# A nanobody against an archaeal exosome protein

The target was an exosome protein from an unclassified member of Candidatus Bathyarchaeota, and the sequence used may represent one domain of it.

Target sequence: MHEEKLIKTAEITVFAHATEDEEKVKQAIKRIAPYEHSFEEQRLSGHYEDPITLLKSKISKKKEASDLLSNIISKLSSLDRQTLLDELPNRVDPQGNLFLRLDKQKAFNGKITLHENDPIRIKFKFQLPHKADPSLTIREYIVNLEEDET

The binder was a nanobody (VHH) of 123 residues.

Starting sequence: QVQLQESGGGLVQAGGSLRVSCAASGRGFSQLSVAWFRQAPGKEREFLAAMRLSGITDYGDSVRGRFTISRDYAKNSVDLQLDGLRPEDTAVYYCAAGRARKDPRNPENVPYWGQGTQVTVSS

Predicted structure:
């Protein structure tokens, strides 16, 4: 039974601050998620002369969204994996969305590290079985990914 | 590198209740399925209860409806509530854990074991 295709989409969101090269920020995303991106850009009001651009990219292909989560889990350190699992109740909502926050600066080198300040945000939309507990089901999904790679 | 330690065993009269607990130390317990087994002298190890990471539980036929497994991820602990105890429930009770993809009802799939805690039920 191949029911592990629970992820429907992923959405990547990141701020590009006025002091940052917007194209370099897009490149950091592409190093983590090497798929075709159609970035949506929204100019926001920063403080005075410091405009901020919100960059969004939606991954609508189920295989790409699933591969993205698999790749992230495989490249996280064991400490970051444990942190993620410990904090899952706070990173999963009742609708089955999993929210990850990754280090934007380290992403330029393809390094995947959990980070809370000015992160690359990734939302994975899961379609969960009827009456399933979202955070426990997503915990099992993540742990199964890790076990498959070893 | 998970180490498991059971506690809460003891002597109880038939019809009574007891809660046995399993505390985990070391890394990775939160990534493992868990199970309880017991073994009476001269008998084979018997599966009692299991809980997968998803929260799905299974119980052995001899204890279904009397025993309840529960898990606390924050405390790295697993409990088994033993109700309606009978003299034939007398045994050493073992906590066990194994990989999430493997069926924890099979003792070959659970490489981590505690030392056991003795439960003795008197008439």
């Amino acid at each position: 039974m191949h029911e592990e295709k629970l992820i429907k989409t992923a959405e990547i969101t990141v701020f590009a601050h006025a002091t940052e090269d917007e194209e370099k920020v897009k490149q950091a995303i592409k190093r983590i998620a090497p798929y075709e991106h159609s970035f949506e850009e929204q100019r926001l009001s920063g403080h005075y002369e410091d405009p901020i651009t919100l960059l969004k990219s939606k991954i609508s292909k189920k295989k790409e969204a699933s591969d993205l989560l698999s790749n992230i889990i495989s490249k996280l350190s064991s400490l970051d994996r444990q942190t993620l699992l410990d904090e899952l109740p706070n990173r999963v909502d009742p609708q089955g969305n999993l929210f990850l926050r990754l280090d934007k600066q380290k992403a330029f080198n393809g390094k995947i590290t959990l980070h809370e300040n000015d992160p690359i945000r990734i939302k994975f939309k899961f379609q969960l079985p009827h009456k399933a507990d979202p955070s426990l089901t997503i915990r099992e999904y993540i742990v199964n990914l890790e076990e498959d790679e070893t | 590198q998970v180490q498991l330690q059971e506690s809460g065993g003891g002597l109880v009269q038939a019809g009574g209740s007891l809660r046995v607990s399993c505390a985990a130390s070391g890394r990775g317990f939160s990534q493992l399925s868990v199970a309880w087994f017991r073994q009476a002298p001269g008998k084979e190890r018997e599966f009692l209860a299991a809980m997968r990471l998803s929260g799905i539980t299974d119980y052995g036929d001899s204890v279904r409806g009397r025993f309840t497994i529960s898990r606390d991820y924050a405390k790295n602990s697993v409990d088994l509530q033993l109700d309606g105890l009978r003299p034939e429930d007398t045994a050493v009770y073992y906590c066990a854990a194994g990989r999430a993809r493997k069926d924890p009802r099979n003792p070959e799939n659970v490489p981590y074991w505690g030392q056991g805690t003795q439960v003795t039920v008197s008439s």

The site considered here lay on the target's helices. It comprised Arg81, Gln82 and Leu85, together with a stretch from Leu136 to Asp148 that mixed hydrophobic, polar and charged side chains.

All structures and effects on binding described here were computed, and none was tested by experiment. Residues are numbered sequentially along each chain, without an antibody numbering scheme.

## Round 1: p.Ser30Asn and p.Leu53Ser

Against the target, the variant with p.Ser30Asn and p.Leu53Ser was predicted to perform worse than the running best, then the starting design. The binder's first recognition loop, CDR1, gained an amide, while CDR2 exchanged a hydrophobic side chain for a small hydroxyl-bearing one. Neither design could be placed reliably on the target, so no contact explained the difference.

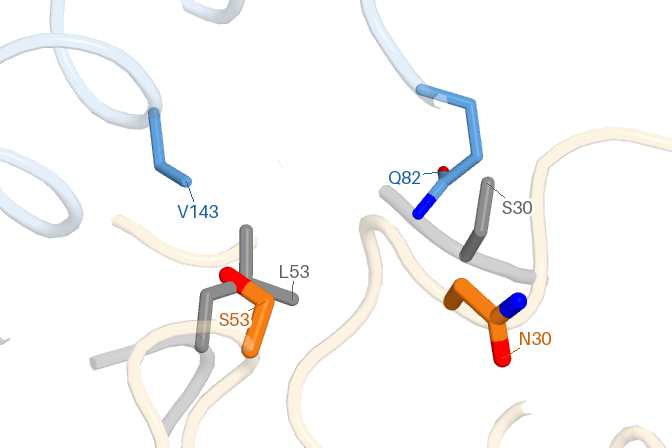
Binder changes p.Leu53Ser and p.Ser30Asn are shown with target Gln82 and Val143, the old binder overlaid on the new pose, with old side chains gray, new ones orange and target residues blue. Each close-up shows one of several predicted models, with close polar atoms joined by dashes; some don't hold up in repeat predictions, and the text doesn't count them.

## Round 2: p.Arg52Tyr, p.Leu53Tyr and p.Ser54Ala

Swapping in p.Arg52Tyr, p.Leu53Tyr and p.Ser54Ala was expected to leave the nanobody a weaker binder. CDR2 lost a positive charge and its serine while acquiring two aromatic rings. The binding geometry stayed uncertain, and the changes were dropped.

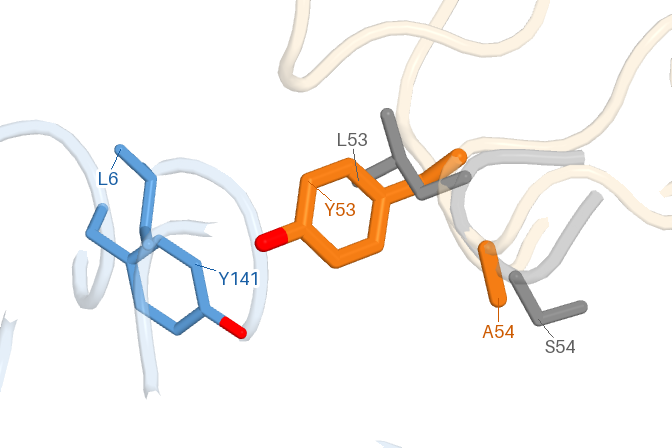
Binder changes p.Leu53Tyr and p.Ser54Ala are shown in the new pose with target Leu6 and Tyr141.

## Round 3: p.Ser30Val and p.Leu53Phe

Computationally, the binder carrying p.Ser30Val and p.Leu53Phe bound unfavorably compared with the running best. Both changes enlarged the nonpolar surface of the loops. Such surface can pay off when buried against a matching patch, but no dependable arrangement emerged here.

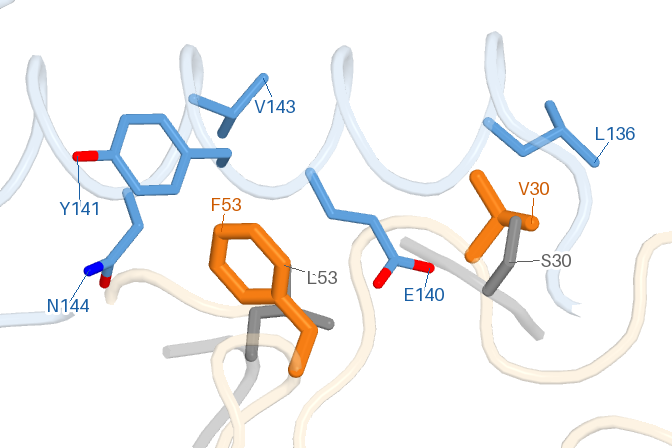
Binder changes p.Leu53Phe and p.Ser30Val appear in the new pose with target Leu136, Glu140, Tyr141, Val143 and Asn144.

## Round 4: p.Leu53Met and p.Arg99Lys

With p.Leu53Met and p.Arg99Lys, the modelled association with the target seemed to deteriorate. Both changes were conservative, keeping a hydrophobic residue in CDR2 and a positive charge in CDR3. Without a trustworthy structure of either complex, the cause remained open.

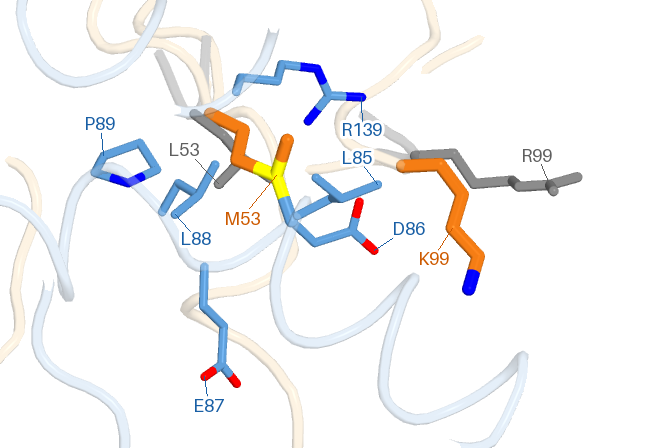
Binder changes p.Leu53Met and p.Arg99Lys are drawn in the new pose with target Leu85 through Pro89 and Arg139.

## Round 5: p.Arg99Asp and p.Arg101Glu

Here p.Arg99Asp and p.Arg101Glu were examined, and predicted binding was diminished by them. Two basic residues of CDR3 became acidic. This reversal might have disfavored an approach to acidic parts of the target, although the binder's position was too uncertain to identify any repelling pair.

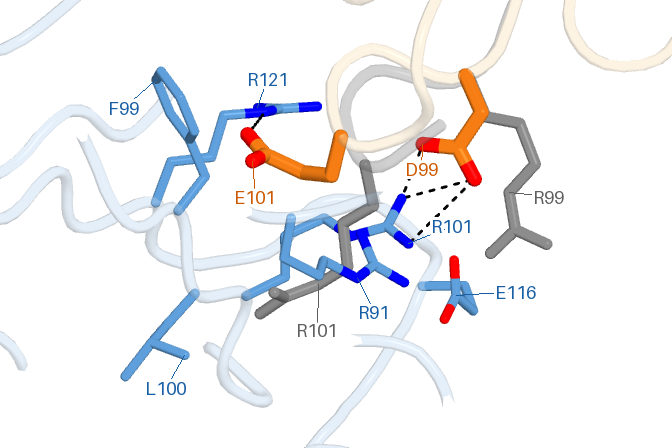
Binder changes p.Arg101Glu and p.Arg99Asp appear in the new pose with target Arg91, Phe99, Leu100, Arg101, Glu116 and Arg121.

## Round 6: p.Arg99Gln and p.Ala100Arg

The variant with p.Arg99Gln and p.Ala100Arg was predicted to perform worse against the target than the running best. In effect, an arginine moved one step along CDR3, preserving the net charge while adding bulk. No clear binding mode resulted, and the starting design was retained.

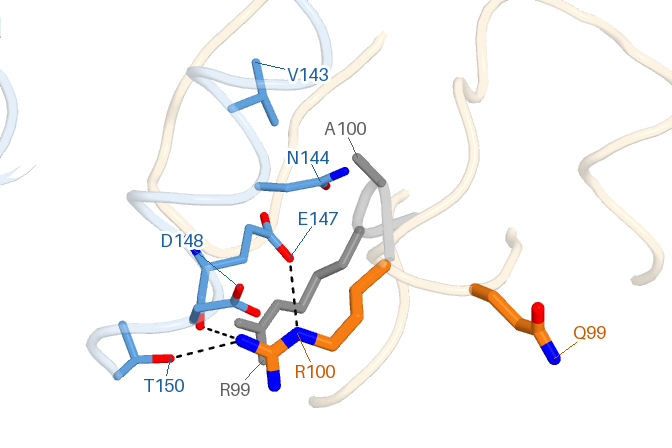
Binder changes p.Ala100Arg and p.Arg99Gln are shown with target Val143, Asn144, Glu147, Asp148 and Thr150.

## Round 7: p.Ser54Arg

Introducing p.Ser54Arg left the nanobody a weaker predicted binder. A small polar residue in CDR2 became long and cationic. Its contacts could not be established, but this isolated change suggested that extra positive charge was not sufficient in itself.

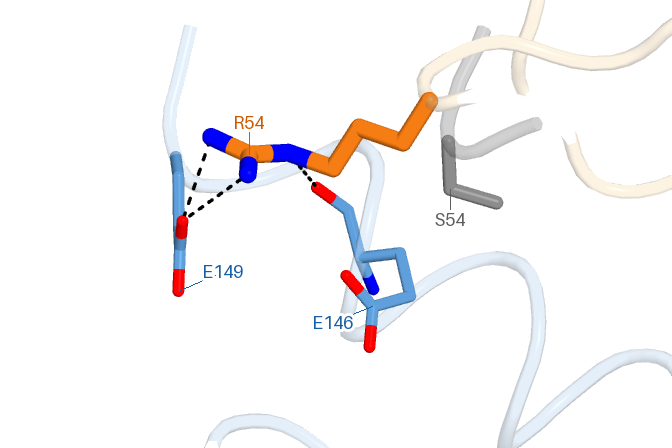
Binder change p.Ser54Arg is drawn in the new pose with target Glu146 and Glu149.

## Round 8: p.Gln31Ile, p.Gly55Val and p.Arg99Lys

In the calculations, the binder carrying p.Gln31Ile, p.Gly55Val and p.Arg99Lys bound less favorably than the running best. Branched hydrophobic residues replaced an amide in CDR1 and a flexible glycine in CDR2, while CDR3 kept its charge. The complex remained poorly defined, and no single change could be blamed.

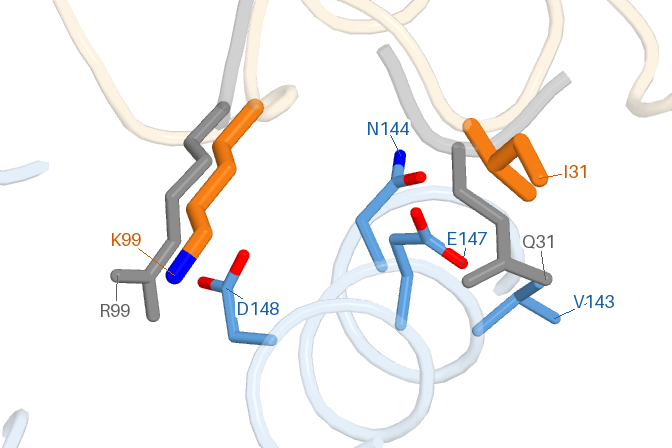
Binder changes p.Gln31Ile and p.Arg99Lys appear in the new pose with target Val143, Asn144, Glu147 and Asp148.

## Round 9: p.Arg27Lys, p.Arg99Gln and p.Ala100Glu

With p.Arg27Lys, p.Arg99Gln and p.Ala100Glu, the computed association appeared to weaken. CDR1 traded one basic residue for another, whereas CDR3 lost a positive charge and gained a negative one. The charge shifted in the same direction as in round 5, again without reliable contacts to interpret.

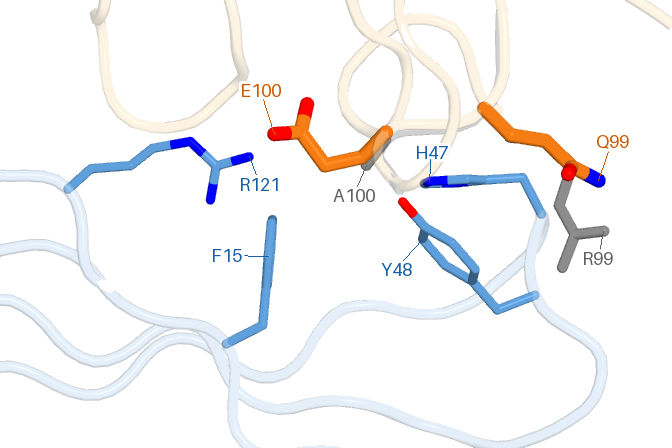
Binder changes p.Ala100Glu and p.Arg99Gln are shown in the new pose with target Phe15, His47, Tyr48 and Arg121.

## Round 10: p.Ser30Leu and p.Ala100Val

This round examined p.Ser30Leu and p.Ala100Val, which together diminished predicted binding. Small residues in CDR1 and CDR3 gave way to larger aliphatic ones. As in round 3, added nonpolar surface did not settle the binder on a site, and the starting design remained the running best.

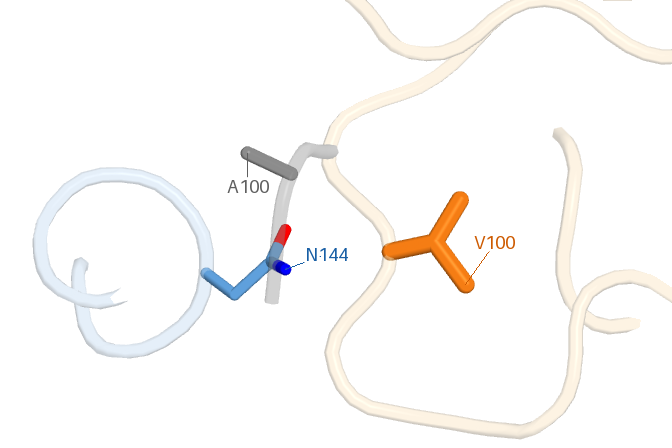
Binder change p.Ala100Val is drawn in the new pose with target Asn144.

## Round 11: p.Gln31Arg

Against the target, the p.Gln31Arg variant was predicted to perform far better than the running best. With glutamine at this CDR1 position, the binder had lacked a credible placement. With arginine it took up a defined one, in which Arg31 formed a salt bridge with target Glu146 and a hydrogen bond to target Gln82, and lay against target Leu85, Val143 and Glu146.

Arginine plausibly suited this patch because its long aliphatic stem could cover hydrophobic residues while its guanidinium group engaged a carboxylate and an amide. Glutamine was shorter and uncharged, and the isoleucine tried alongside other changes in round 8 offered only nonpolar surface. Made alone, p.Gln31Arg could be credited with the gain, and it was carried forward.

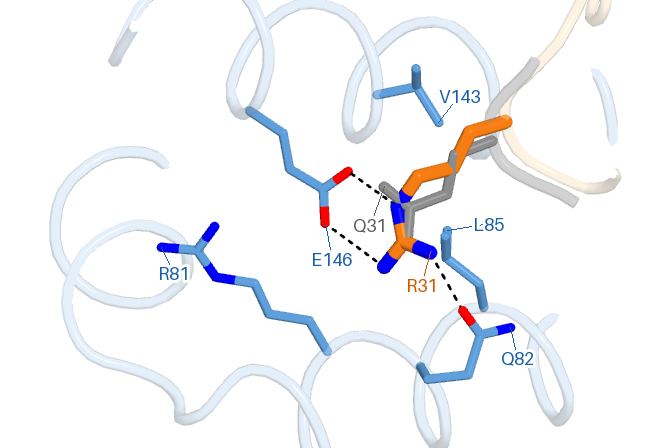
Binder change p.Gln31Arg is shown with target Arg81, Gln82, Leu85, Val143 and Glu146.

## Round 12: p.Leu32Tyr, p.Ser33Asn and p.Asn106Arg

Swapping in p.Leu32Tyr, p.Ser33Asn and p.Asn106Arg was expected to make the nanobody a stronger binder than the running best. None of these positions touched the target consistently before or after, so direct contacts did not explain the result.

The CDR1 changes may have influenced the loop presenting Arg31, and the new CDR3 arginine may have added long-range attraction to the acidic site. Both explanations were conjectural, and the contributions could not be separated. All three changes joined the running best.

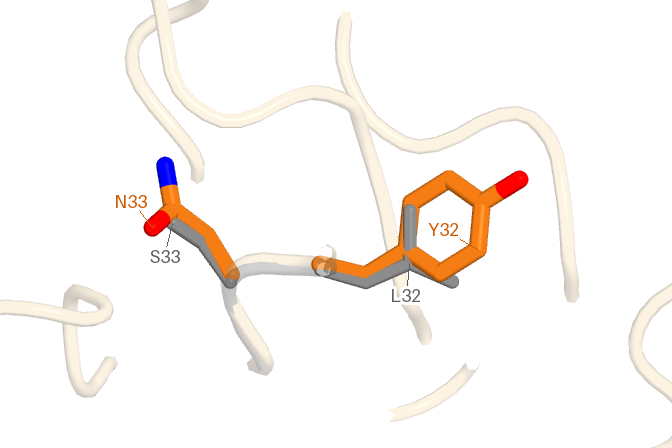
Binder changes p.Leu32Tyr and p.Ser33Asn are shown, with no target residue near enough to be drawn.

## Round 13: p.Leu53Ile, p.Ser54Asp and p.Ala100Leu

Computationally, the binder carrying p.Leu53Ile, p.Ser54Asp and p.Ala100Leu bound far less favorably than the running best. Beforehand, binder Leu53 had rested against target Glu140 and Val143, binder Ser54 had adjoined the same glutamate, and binder Ala100 had made a backbone hydrogen bond to target Glu147. Afterwards, the binder could no longer be positioned with confidence.

An aspartate beside target Glu140 could have been repelled, isoleucine branched closer to the backbone than the leucine it replaced, and the larger residue at position 100 may have crowded the hydrogen bond. Any of these could have contributed, and the set was discarded.

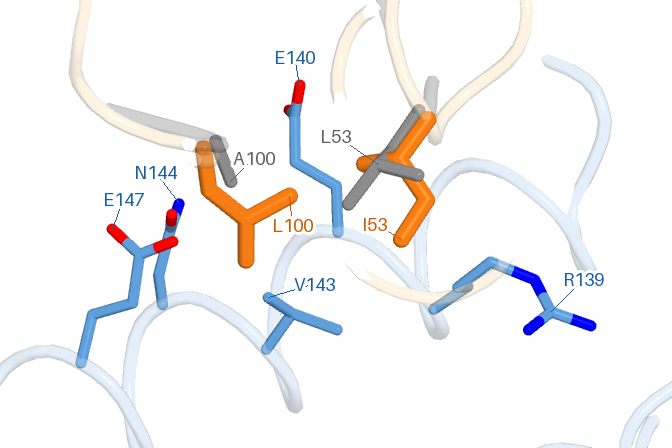
Binder changes p.Leu53Ile and p.Ala100Leu are overlaid on the earlier design's pose with target Arg139, Glu140, Val143, Asn144 and Glu147.

## Round 14: p.Ser54Leu and p.Ala100Arg

With p.Ser54Leu and p.Ala100Arg, the modelled association seemed to deteriorate sharply. The arrangement that had set binder Ser54 against target Glu140, and hydrogen-bonded binder Ala100 to target Glu147, again gave way to an uncertain one.

Both positions had now received a charged and a hydrophobic replacement in this background, with similar results. Limited room was therefore a reasonable inference, although the two had changed together each time and only one might have been sensitive. The round 12 design remained the running best.

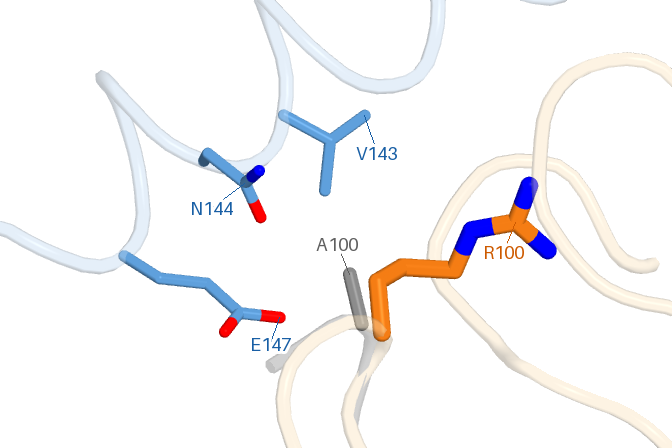
Binder change p.Ala100Arg is overlaid on the earlier design's pose with target Val143, Asn144 and Glu147.

## Round 15: p.Arg101Lys and p.Pro104Val

Here p.Arg101Lys and p.Pro104Val were examined, and predicted binding was enhanced by them. In CDR3, binder Arg101 had formed salt bridges with target Glu3 and Asp148, leaned on Asn144 and made a backbone hydrogen bond to Glu147. Lysine gave up the bridge to Glu3, kept the other interactions and also fitted against Glu147. Elsewhere, binder Arg52 gained a salt bridge with target Glu140.

Binder position 104 made no persistent contact as either proline or valine. The slimmer lysine may have sat more closely along the helix, or removing proline may have let the loop adjust. Neither change was tested alone, and both were kept.

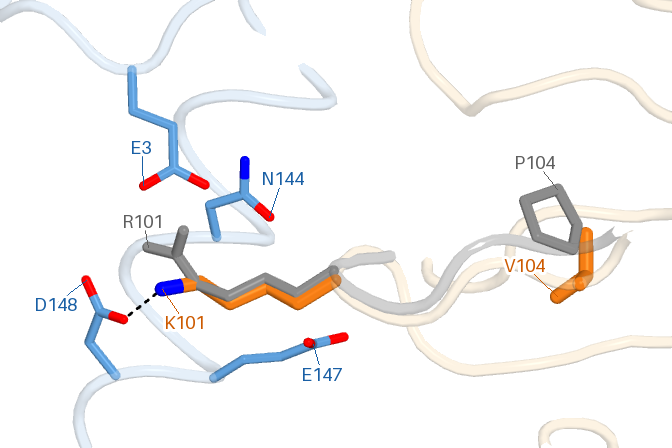
Binder changes p.Arg101Lys and p.Pro104Val are shown with target Glu3, Asn144, Glu147 and Asp148.

## The resulting design and the target's preferences

The best design overall came from round 15 and was predicted to bind far better than the start, with a confidently modelled interface. It carried p.Gln31Arg, p.Leu32Tyr, p.Ser33Asn, p.Arg101Lys, p.Pro104Val and p.Asn106Arg.

Final sequence: QVQLQESGGGLVQAGGSLRVSCAASGRGFSRYNVAWFRQAPGKEREFLAAMRLSGITDYGDSVRGRFTISRDYAKNSVDLQLDGLRPEDTAVYYCAAGRAKKDVRRPENVPYWGQGTQVTVSS

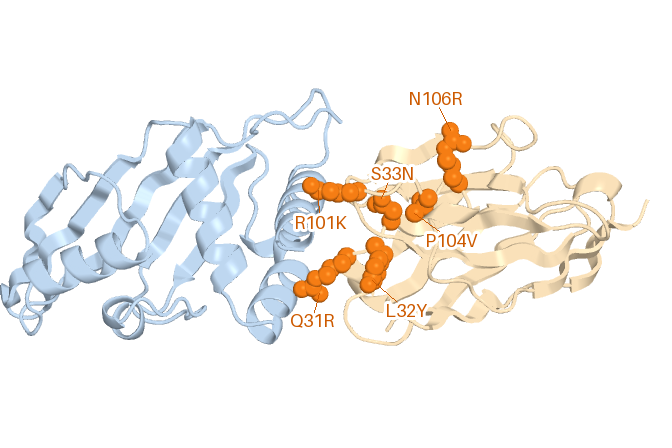
The whole final complex is shown with the target pale blue, the binder pale orange and the side chains that differ from the start as orange spheres.

The predictions favored basic side chains placed to meet the target's carboxylates. The clearest case was arginine at binder position 31, which paired with target Glu146 while engaging Gln82, Leu85 and Val143. Binder Arg52 and Lys101 extended the pattern to target Glu140 and Asp148, respectively.

Close packing supported these charges. Binder Leu53 lay across target Arg139, Glu140 and Val143, the binder's framework Tyr73 met target Leu136 and Arg139, and binder Arg99 rested on target Glu147. Small binder residues appeared to suit the remaining spots, with Ser54 beside target Glu140, and Ala100 against target Val143 and hydrogen-bonded through the backbone to Glu147.

The predictions disfavored designs that enlarged binder positions 54 or 100, replaced Leu53 or Arg99, or put acidic residues into CDR2 or CDR3, although most of that evidence came from combined changes. They favored a binder that kept its small and hydrophobic contact residues and presented positive charge where an acidic partner lay within reach.